# Side-Chain Recognition Between a Minibinder and a Prophage PssSM-02 Protein

The target is a protein, or possibly one domain of a protein, from the Pseudomonas prophage PssSM-02. Its site is a largely helical surface that combines aromatic and aliphatic side chains with charged and polar ones. The binder is a 64-residue miniprotein. All structures and binding outcomes described here are computed, not measured.

Target sequence: MSAKPKASAYKQIADEAVFQLACGKEFASWMAALMTAIRDDHKHSDGRNSAGLAELGVYLADAHLADVERSVDDINGSLSSLGGAQ

Starting binder: GEEETIALLRRAMREAGSEEVTQPIRDLAVRGVRNSNGDPSVLRIASVLANIILSQVRLAKARQ

Modelled complex:
Amino acid sequence: MSAKPKASAYKQIADEAVFQLACGKEFASWMAALMTAIRDDHKHSDGRNSAGLAELGVYLADAHLADVERSVDDINGSLSSLGGAQ
Amino acid sequence: GEEETIALLRRAMREAGSEEVTQPIRDLAVRGVRNSNGDPSVLRIASVLANIILSQVRLAKARQ
Repeated sequence: MSAKPKASAYKQIADEAVFQLACGKEFASWMAALMTAIRDDHKHSDGRNSAGLAELGVYLADAHLADVERSVDDINGSLSSLGGAQ
Repeated sequence: GEEETIALLRRAMREAGSEEVTQPIRDLAVRGVRNSNGDPSVLRIASVLANIILSQVRLAKARQ
């Protein structure tokens, strides 16, 4: 690992972090759509689908939390490697 | 409507191919449409799932 590409390596980490923020933005939009569907289900369908929608929300949120935890670890590890290489 | 929802889901399935990350959502969407009996709430749910599948595919491609 040469010292010359250090700024490029930090840019790659920043680009990865921005990509992970975009994933979080998509996740937030999915949750907004699900909450809207649950609300509409109670208004128009007596709430009969709301339990299934909530379970799907739990599944998606659990999966997203795991992805976020892994991404934070990966980005911190990359930053530590660059800092340790100094 | 129902026809639009089915078309969206078919597109999502085609674009997802065999992407493993989308499999649980694809299974739920197929079951929802098959059991919908035209219920607008179930069809709206299927549309949400189809869009999530397409979002996951776009994110997977962007990471490549």

The starting binder engages mainly through helix 3. Its Ile45, Val48 and Ile52 meet largely nonpolar surface, its Ser55 and Arg58 pair with target Glu26, and its Asp39 reaches target Arg48 from a loop. Each round makes one change to the current lead, the best binder so far, and is judged against it.

## Round 1: p.Ile45Ser

The predicted effect of p.Ile45Ser on binding is detrimental. Binder Ile45, in helix 3, rests against target Asn49 and Leu53, whereas the serine variant cannot be placed reliably. A small hydroxyl side chain probably leaves that surface uncovered, and isoleucine stays.

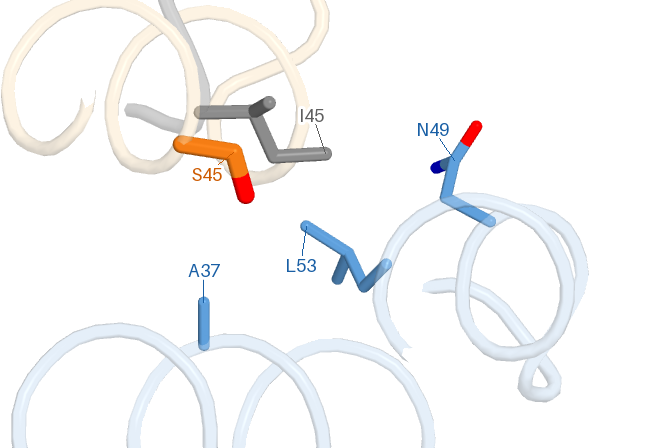
The p.Ile45Ser variant is laid onto the earlier pose, with the old side chain gray, the new one orange, and target Ala37, Asn49 and Leu53 blue. Here and below, any dashes link polar atoms that lie close in one sampled model; some don't hold up in repeat predictions, and the text doesn't count them.

## Round 2: p.Ile45Val

Against the current lead, p.Ile45Val is predicted to make a poorer binder. Valine keeps the branching and nonpolar character of isoleucine but is one carbon shorter, and no dependable binding arrangement emerges. Together with the serine result, this suggests that reaching target Asn49 and Leu53 takes the longer side chain. The change is dropped.

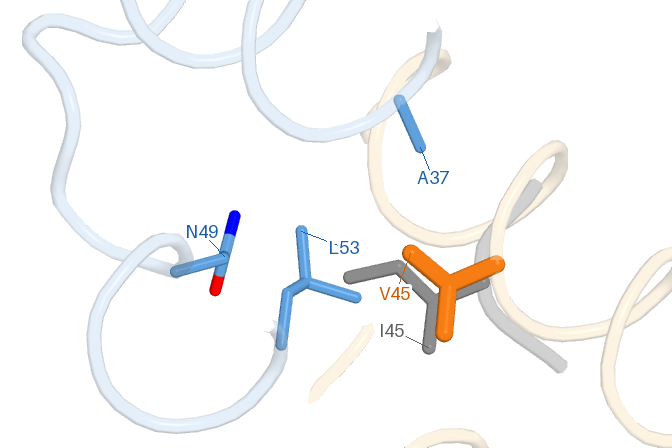
The p.Ile45Val change is shown with target Ala37, Asn49 and Leu53.

## Round 3: p.Ser55Ile

The computed verdict on p.Ser55Ile is a probable loss in affinity. Binder Ser55, in helix 3, hydrogen-bonds to target Glu26 and Trp30 while lying against the tryptophan. The variant's placement is uncertain, but isoleucine has no hydroxyl for those bonds and may also crowd the site. Serine is retained.

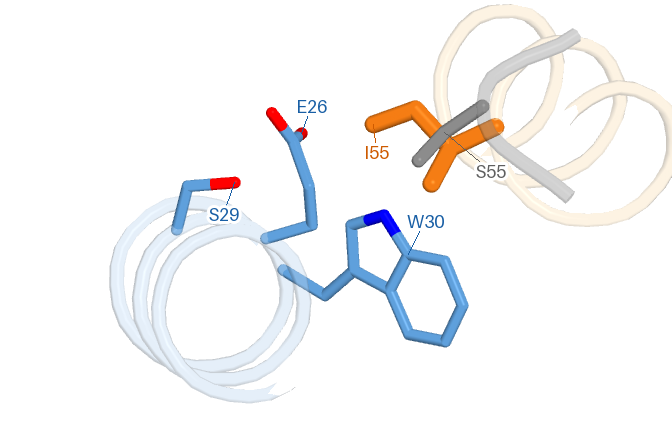
Target Glu26, Ser29 and Trp30 are drawn around p.Ser55Ile.

## Round 4: p.Leu49Tyr

Carrying p.Leu49Tyr, the modelled complex appears about as stable as that of the current lead. Binder Leu49, in helix 3, only grazes target Leu56, and the larger tyrosine settles against it. Binder Ile25 also meets target Tyr59, and binder Asp39 gains a hydrogen bond to target Ser45. The added contacts bring no evident benefit, so leucine stays.

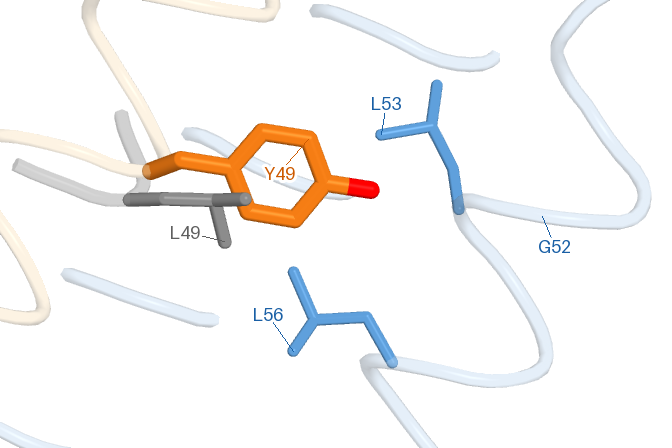
The p.Leu49Tyr change appears beside target Gly52, Leu53 and Leu56.

## Round 5: p.Ala62Phe

In prediction, the p.Ala62Phe mutant looks like a step backward. Binder Ala62, near the end of helix 3, brushes target Phe19. Two phenyl rings can associate well, but this variant finds no convincing pose, perhaps because there is too little room for another ring. Alanine is kept.

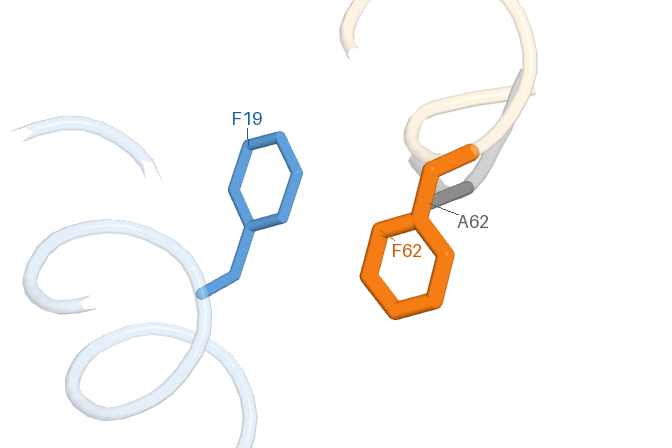
The p.Ala62Phe change is shown with target Phe19.

## Round 6: p.Ile52Met

Per the model, binding after p.Ile52Met moves downward relative to the current lead. Binder Ile52, midway along helix 3, lies against target Trp30 and Leu60; with methionine, the docking becomes uncertain. Methionine is also nonpolar but is unbranched and flexible, so shape seems to matter as well as hydrophobicity. Isoleucine remains.

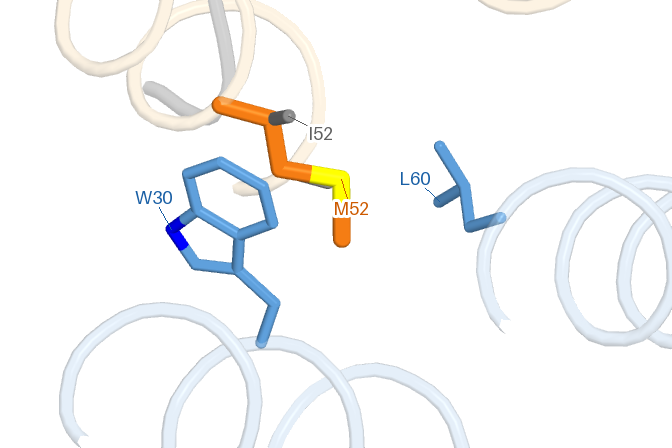
Target Trp30 and Leu60 are drawn beside p.Ile52Met.

## Round 7: p.Asp39Gln

The computed effect of p.Asp39Gln on binding is unfavorable. Binder Asp39 forms a salt bridge from its loop to target Arg48, and the glutamine variant has no well-defined position on the target. An amide can hydrogen-bond but cannot offset the arginine's charge, which plausibly accounts for the loss. The starting design remains the current lead.

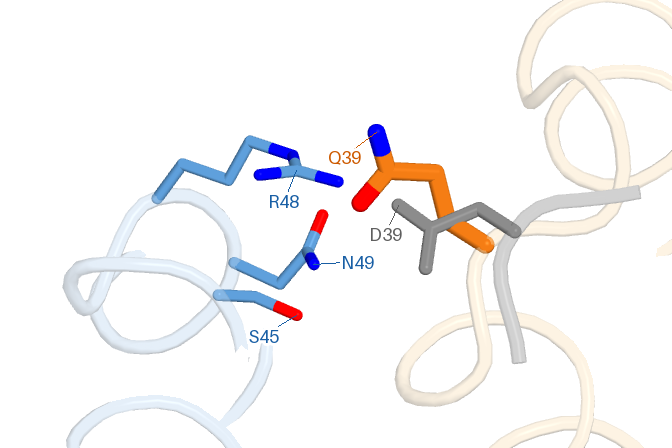
The p.Asp39Gln variant is laid onto the earlier pose, near target Ser45, Arg48 and Asn49.

## Round 8: p.Val42Asp

Against the current lead, p.Val42Asp is predicted to make a better binder. Binder Val42, early in helix 3, has no lasting partner on the target. Aspartate forms a salt bridge with target Arg48 and a hydrogen bond with target Asn49, so a carboxylate appears well matched to this polar patch.

Elsewhere, binder Val21 gains a backbone hydrogen bond with target Tyr59 and binder Leu28 meets target Leu56, while binder Val48 parts from target Ala33. The change is carried forward.

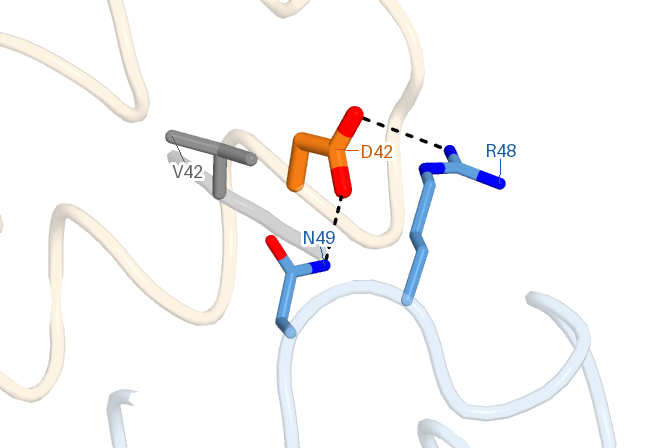
The p.Val42Asp change is shown with target Arg48 and Asn49.

## Round 9: p.Ser41Asp

The computed reading of p.Ser41Asp is that it probably makes no real difference. Binder Ser41, in helix 3, hydrogen-bonds to target Ser45. Aspartate preserves that bond and also leans on target His44, though the cost of drawing a carboxylate away from water may cancel any benefit. The change is not adopted.

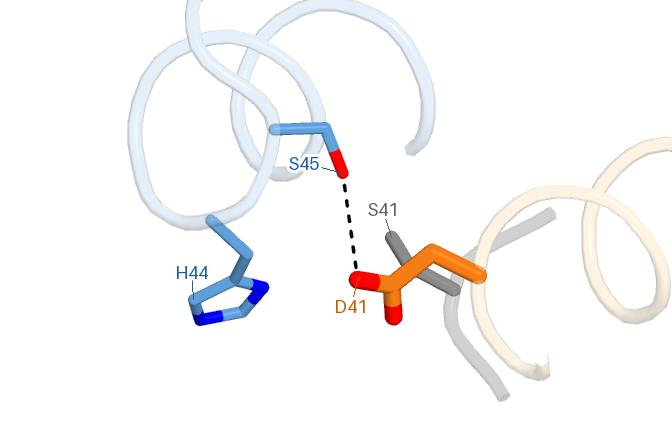
Target His44 and Ser45 are drawn beside p.Ser41Asp.

## Round 10: p.Arg26Leu

With p.Arg26Leu, the predicted stability of the complex stays about level with the current lead. Neither residue at this helix 2 position holds a steady contact with the target, which may explain why removing the charge matters little. Binder Leu28 picks up target Leu53, while binder Ala62 loses touch with target Phe19. Arginine stays.

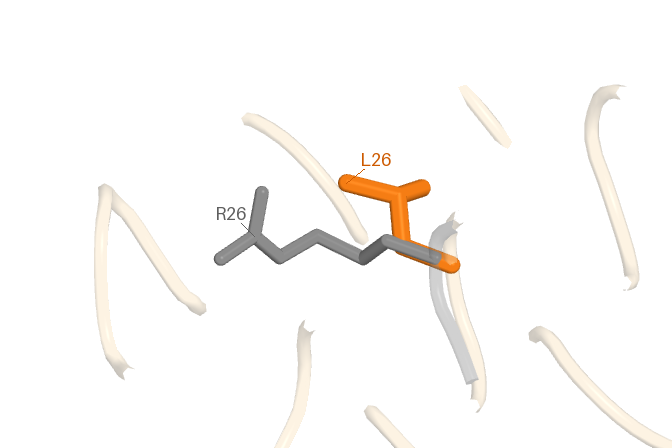
The p.Arg26Leu change is shown with no target residue close enough to draw.

## Round 11: p.Arg63Tyr

As modelled, the p.Arg63Tyr mutant looks like a setback. At this position late in helix 3, both arginine and tyrosine lie against target Phe19, but with tyrosine the neighboring binder Ala62 no longer does. A rigid ring may fit there less easily than a flexible chain. The current lead is unchanged.

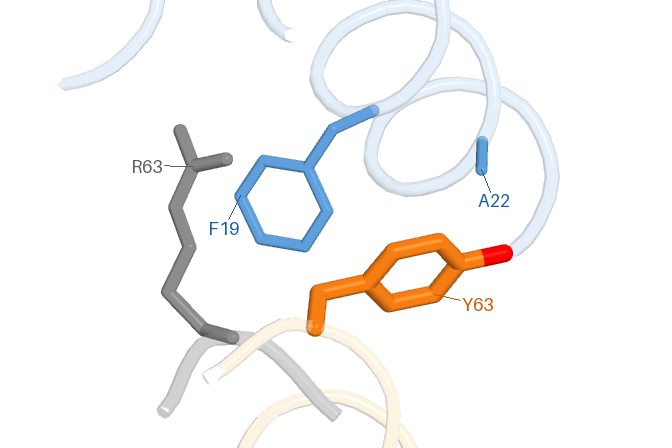
For p.Arg63Tyr, the old binder is laid onto the new pose beside target Phe19 and Ala22.

## Round 12: p.Ser41His

Per the model, binding after p.Ser41His moves upward relative to the current lead. Histidine gives up the serine's hydrogen bond to target Ser45 and rests against target His44, while binder Val48 regains target Ala33. Aspartate also touches His44 without benefit, so contact alone is not the explanation; the imidazole's fit or the restored Val48 packing may be. Histidine is carried forward.

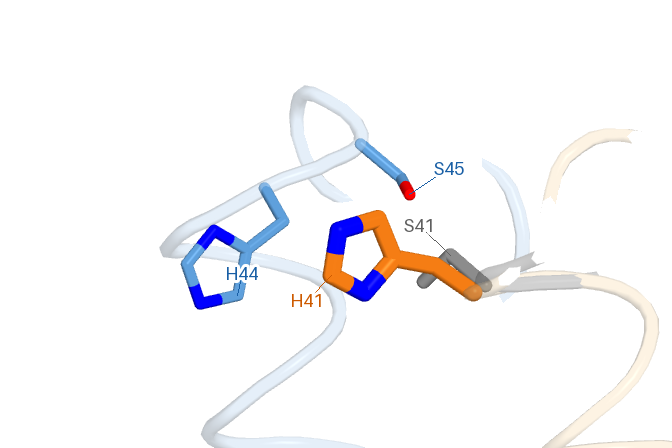
The p.Ser41His change appears with target His44 and Ser45.

## Round 13: p.Leu59Ile

The predicted effect of p.Leu59Ile on binding is favorable. Both isomers, in helix 3, touch target Cys23, Glu26 and Trp30, so the contacts do not explain the gain. Branching closer to the backbone may simply follow this surface better. Isoleucine joins the current lead.

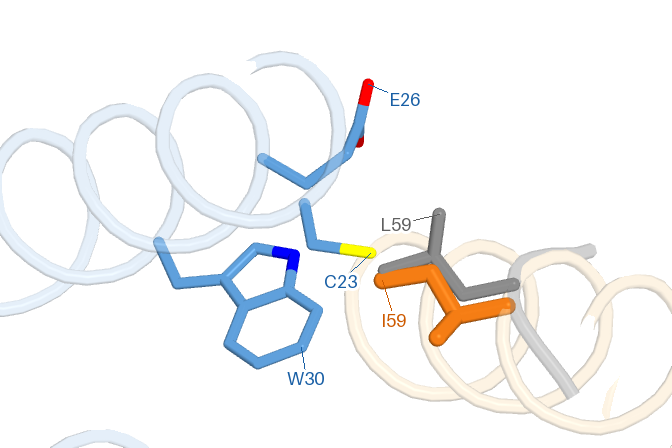
Target Cys23, Glu26 and Trp30 are drawn around p.Leu59Ile.

## Round 14: p.Ile52His

Against the current lead, p.Ile52His is predicted to make a far poorer binder. Binder Ile52 now nestles against target Trp30 and Leu34, and the histidine variant yields no trustworthy pose. Methionine alters the shape here, whereas histidine also brings polar nitrogens to a hydrophobic patch, a likely reason for the larger penalty. The change is rejected.

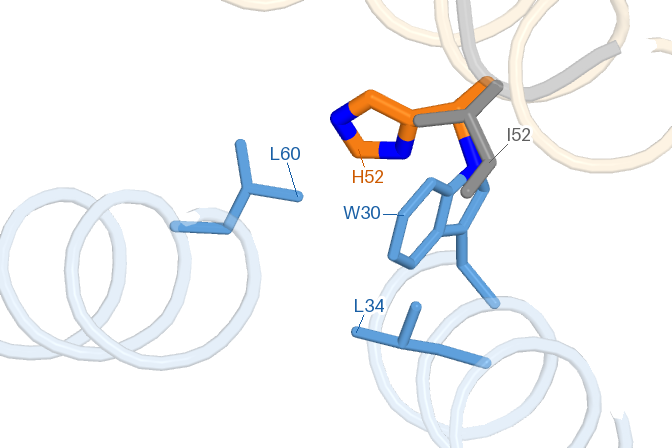
The p.Ile52His change is shown with target Trp30, Leu34 and Leu60.

## Round 15: p.Arg58Lys

The prediction for p.Arg58Lys is probably no real difference in affinity. From helix 3, lysine forms a salt bridge with target Glu26 just as arginine does. The positive charge seems to count for more than the group that bears it. Arginine is retained.

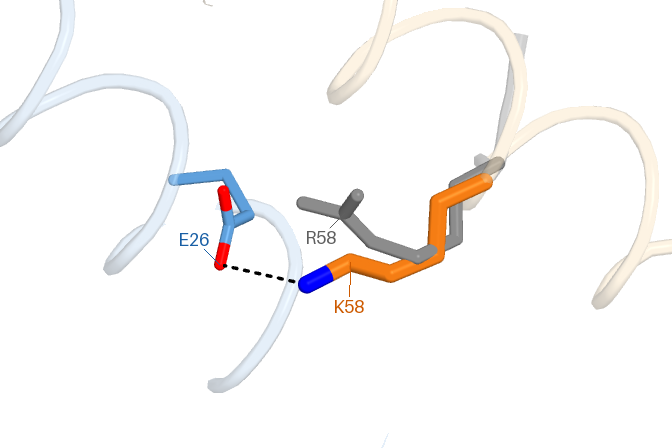
Target Glu26 is drawn beside p.Arg58Lys.

## Round 16: p.Ile59Phe

Carrying p.Ile59Phe, the modelled complex appears far less stable than that of the current lead. Phenylalanine keeps contact with target Cys23 and Glu26 but exchanges target Trp30 for Ala22, and binder Ile45 newly touches target Asp41. Leucine and isoleucine both reach the tryptophan, suggesting that the ring is too bulky to sit where they do. Isoleucine stays.

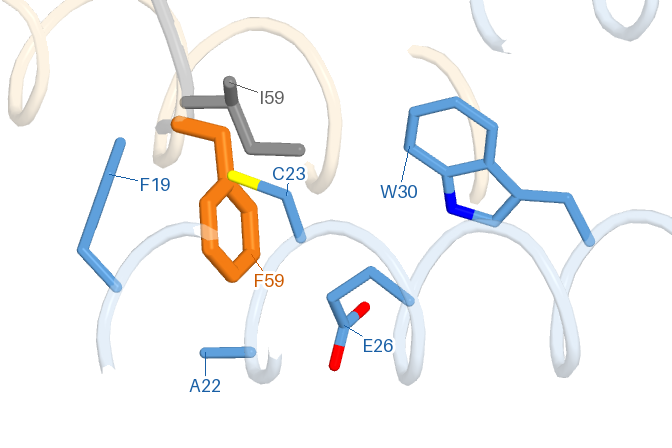
The p.Ile59Phe change appears among target Phe19, Ala22, Cys23, Glu26 and Trp30.

## Round 17: p.Ser55Tyr

In prediction, the p.Ser55Tyr mutant looks like a large step backward. Serine's hydrogen bonds to target Glu26 and Trp30 give way to an unresolved binding geometry. Tyrosine has a hydroxyl too, but at the far end of a ring. Taken with the isoleucine result, this points to a tight space suited to a small polar group. Serine remains.

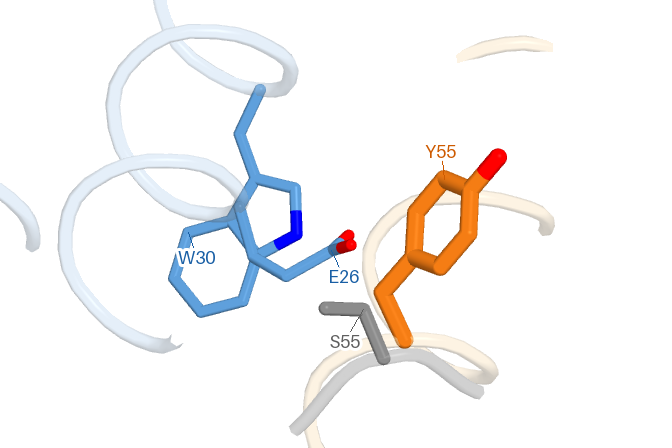
Target Glu26 and Trp30 are drawn beside p.Ser55Tyr.

## Round 18: p.Val21Arg

Modelled binding after p.Val21Arg rises above that of the current lead. This helix 2 position keeps its backbone hydrogen bond with target Tyr59, and the long arginine side chain adds a salt bridge to target Asp67. It also approaches the like-charged target Arg70, but the attraction apparently outweighs the repulsion. Arginine is carried forward.

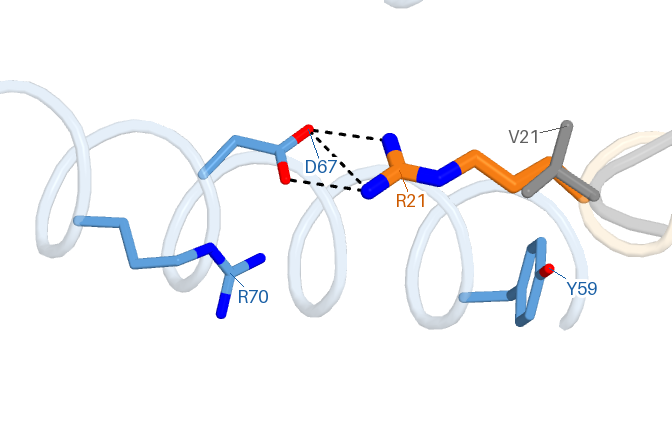
The p.Val21Arg change is shown with target Tyr59, Asp67 and Arg70.

## Round 19: p.Ile25Ala

The computed effect of p.Ile25Ala on binding is favorable. Isoleucine and alanine at this helix 2 position both touch target Leu56, so the contacts leave the gain unexplained. Alanine favors helix formation, and its small size may let the helix settle more comfortably. The change is kept.

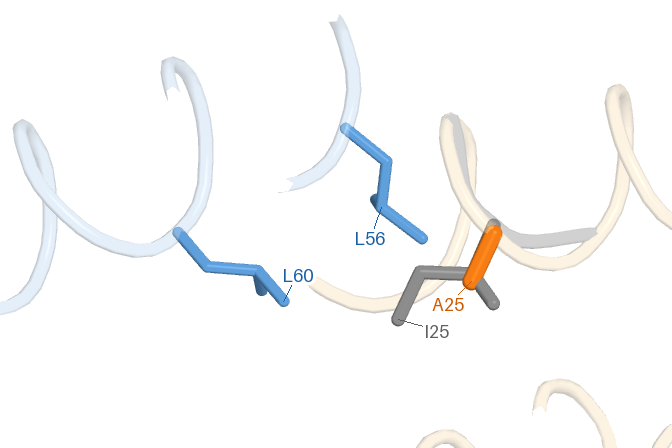
Target Leu56 and Leu60 are drawn beside p.Ile25Ala.

## The resulting design

The best design overall combines p.Val21Arg, p.Ile25Ala, p.Ser41His, p.Val42Asp and p.Leu59Ile. It is predicted to bind far better than the start, and its interface is modelled with confidence.

Final binder: GEEETIALLRRAMREAGSEERTQPARDLAVRGVRNSNGDPHDLRIASVLANIILSQVRIAKARQ

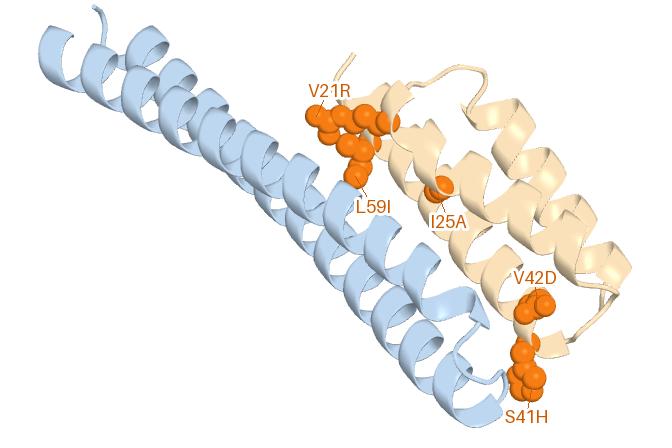
The whole final complex shows the target in pale blue and the binder in pale orange, with side chains that differ from the start as orange spheres.

## What the target asks of a binder

The predictions favor a closely fitted aliphatic face on helix 3. Binder Ile45 covers target Asn49 and Leu53, binder Val48 meets target Ala33, and binder Ile52 and Ile59 both bear on target Trp30, as does binder Gln56. Isoleucine is the best residue tried at binder positions 45, 52 and 59. Among them, binder position 55 is best left as a small serine, bonded to target Glu26 and Trp30.

Around that face, the predictions favor complementary charge: acids at binder positions 39 and 42 for target Arg48, arginine or lysine at binder position 58 for target Glu26, and arginine at binder position 21 for target Asp67. Histidine suits binder position 41, against target His44. Binder Ala62 and Arg63 lie against target Phe19, and in the final model Arg63 also pairs with target Asp67. Helix 2 adds nonpolar support, with binder Pro24 against target Tyr59 and binder Ala25 and Leu28 against target Leu56.

On the binder, the predictions argue against shortening position 45, placing a flexible or polar residue at 52, enlarging 55, neutralizing 39, and introducing aromatic rings at 59, 62 or 63. Extra contact alone, as with tyrosine at binder position 49, brings no expected gain; the predictions favor side chains whose size, shape and charge match the surface opposite them.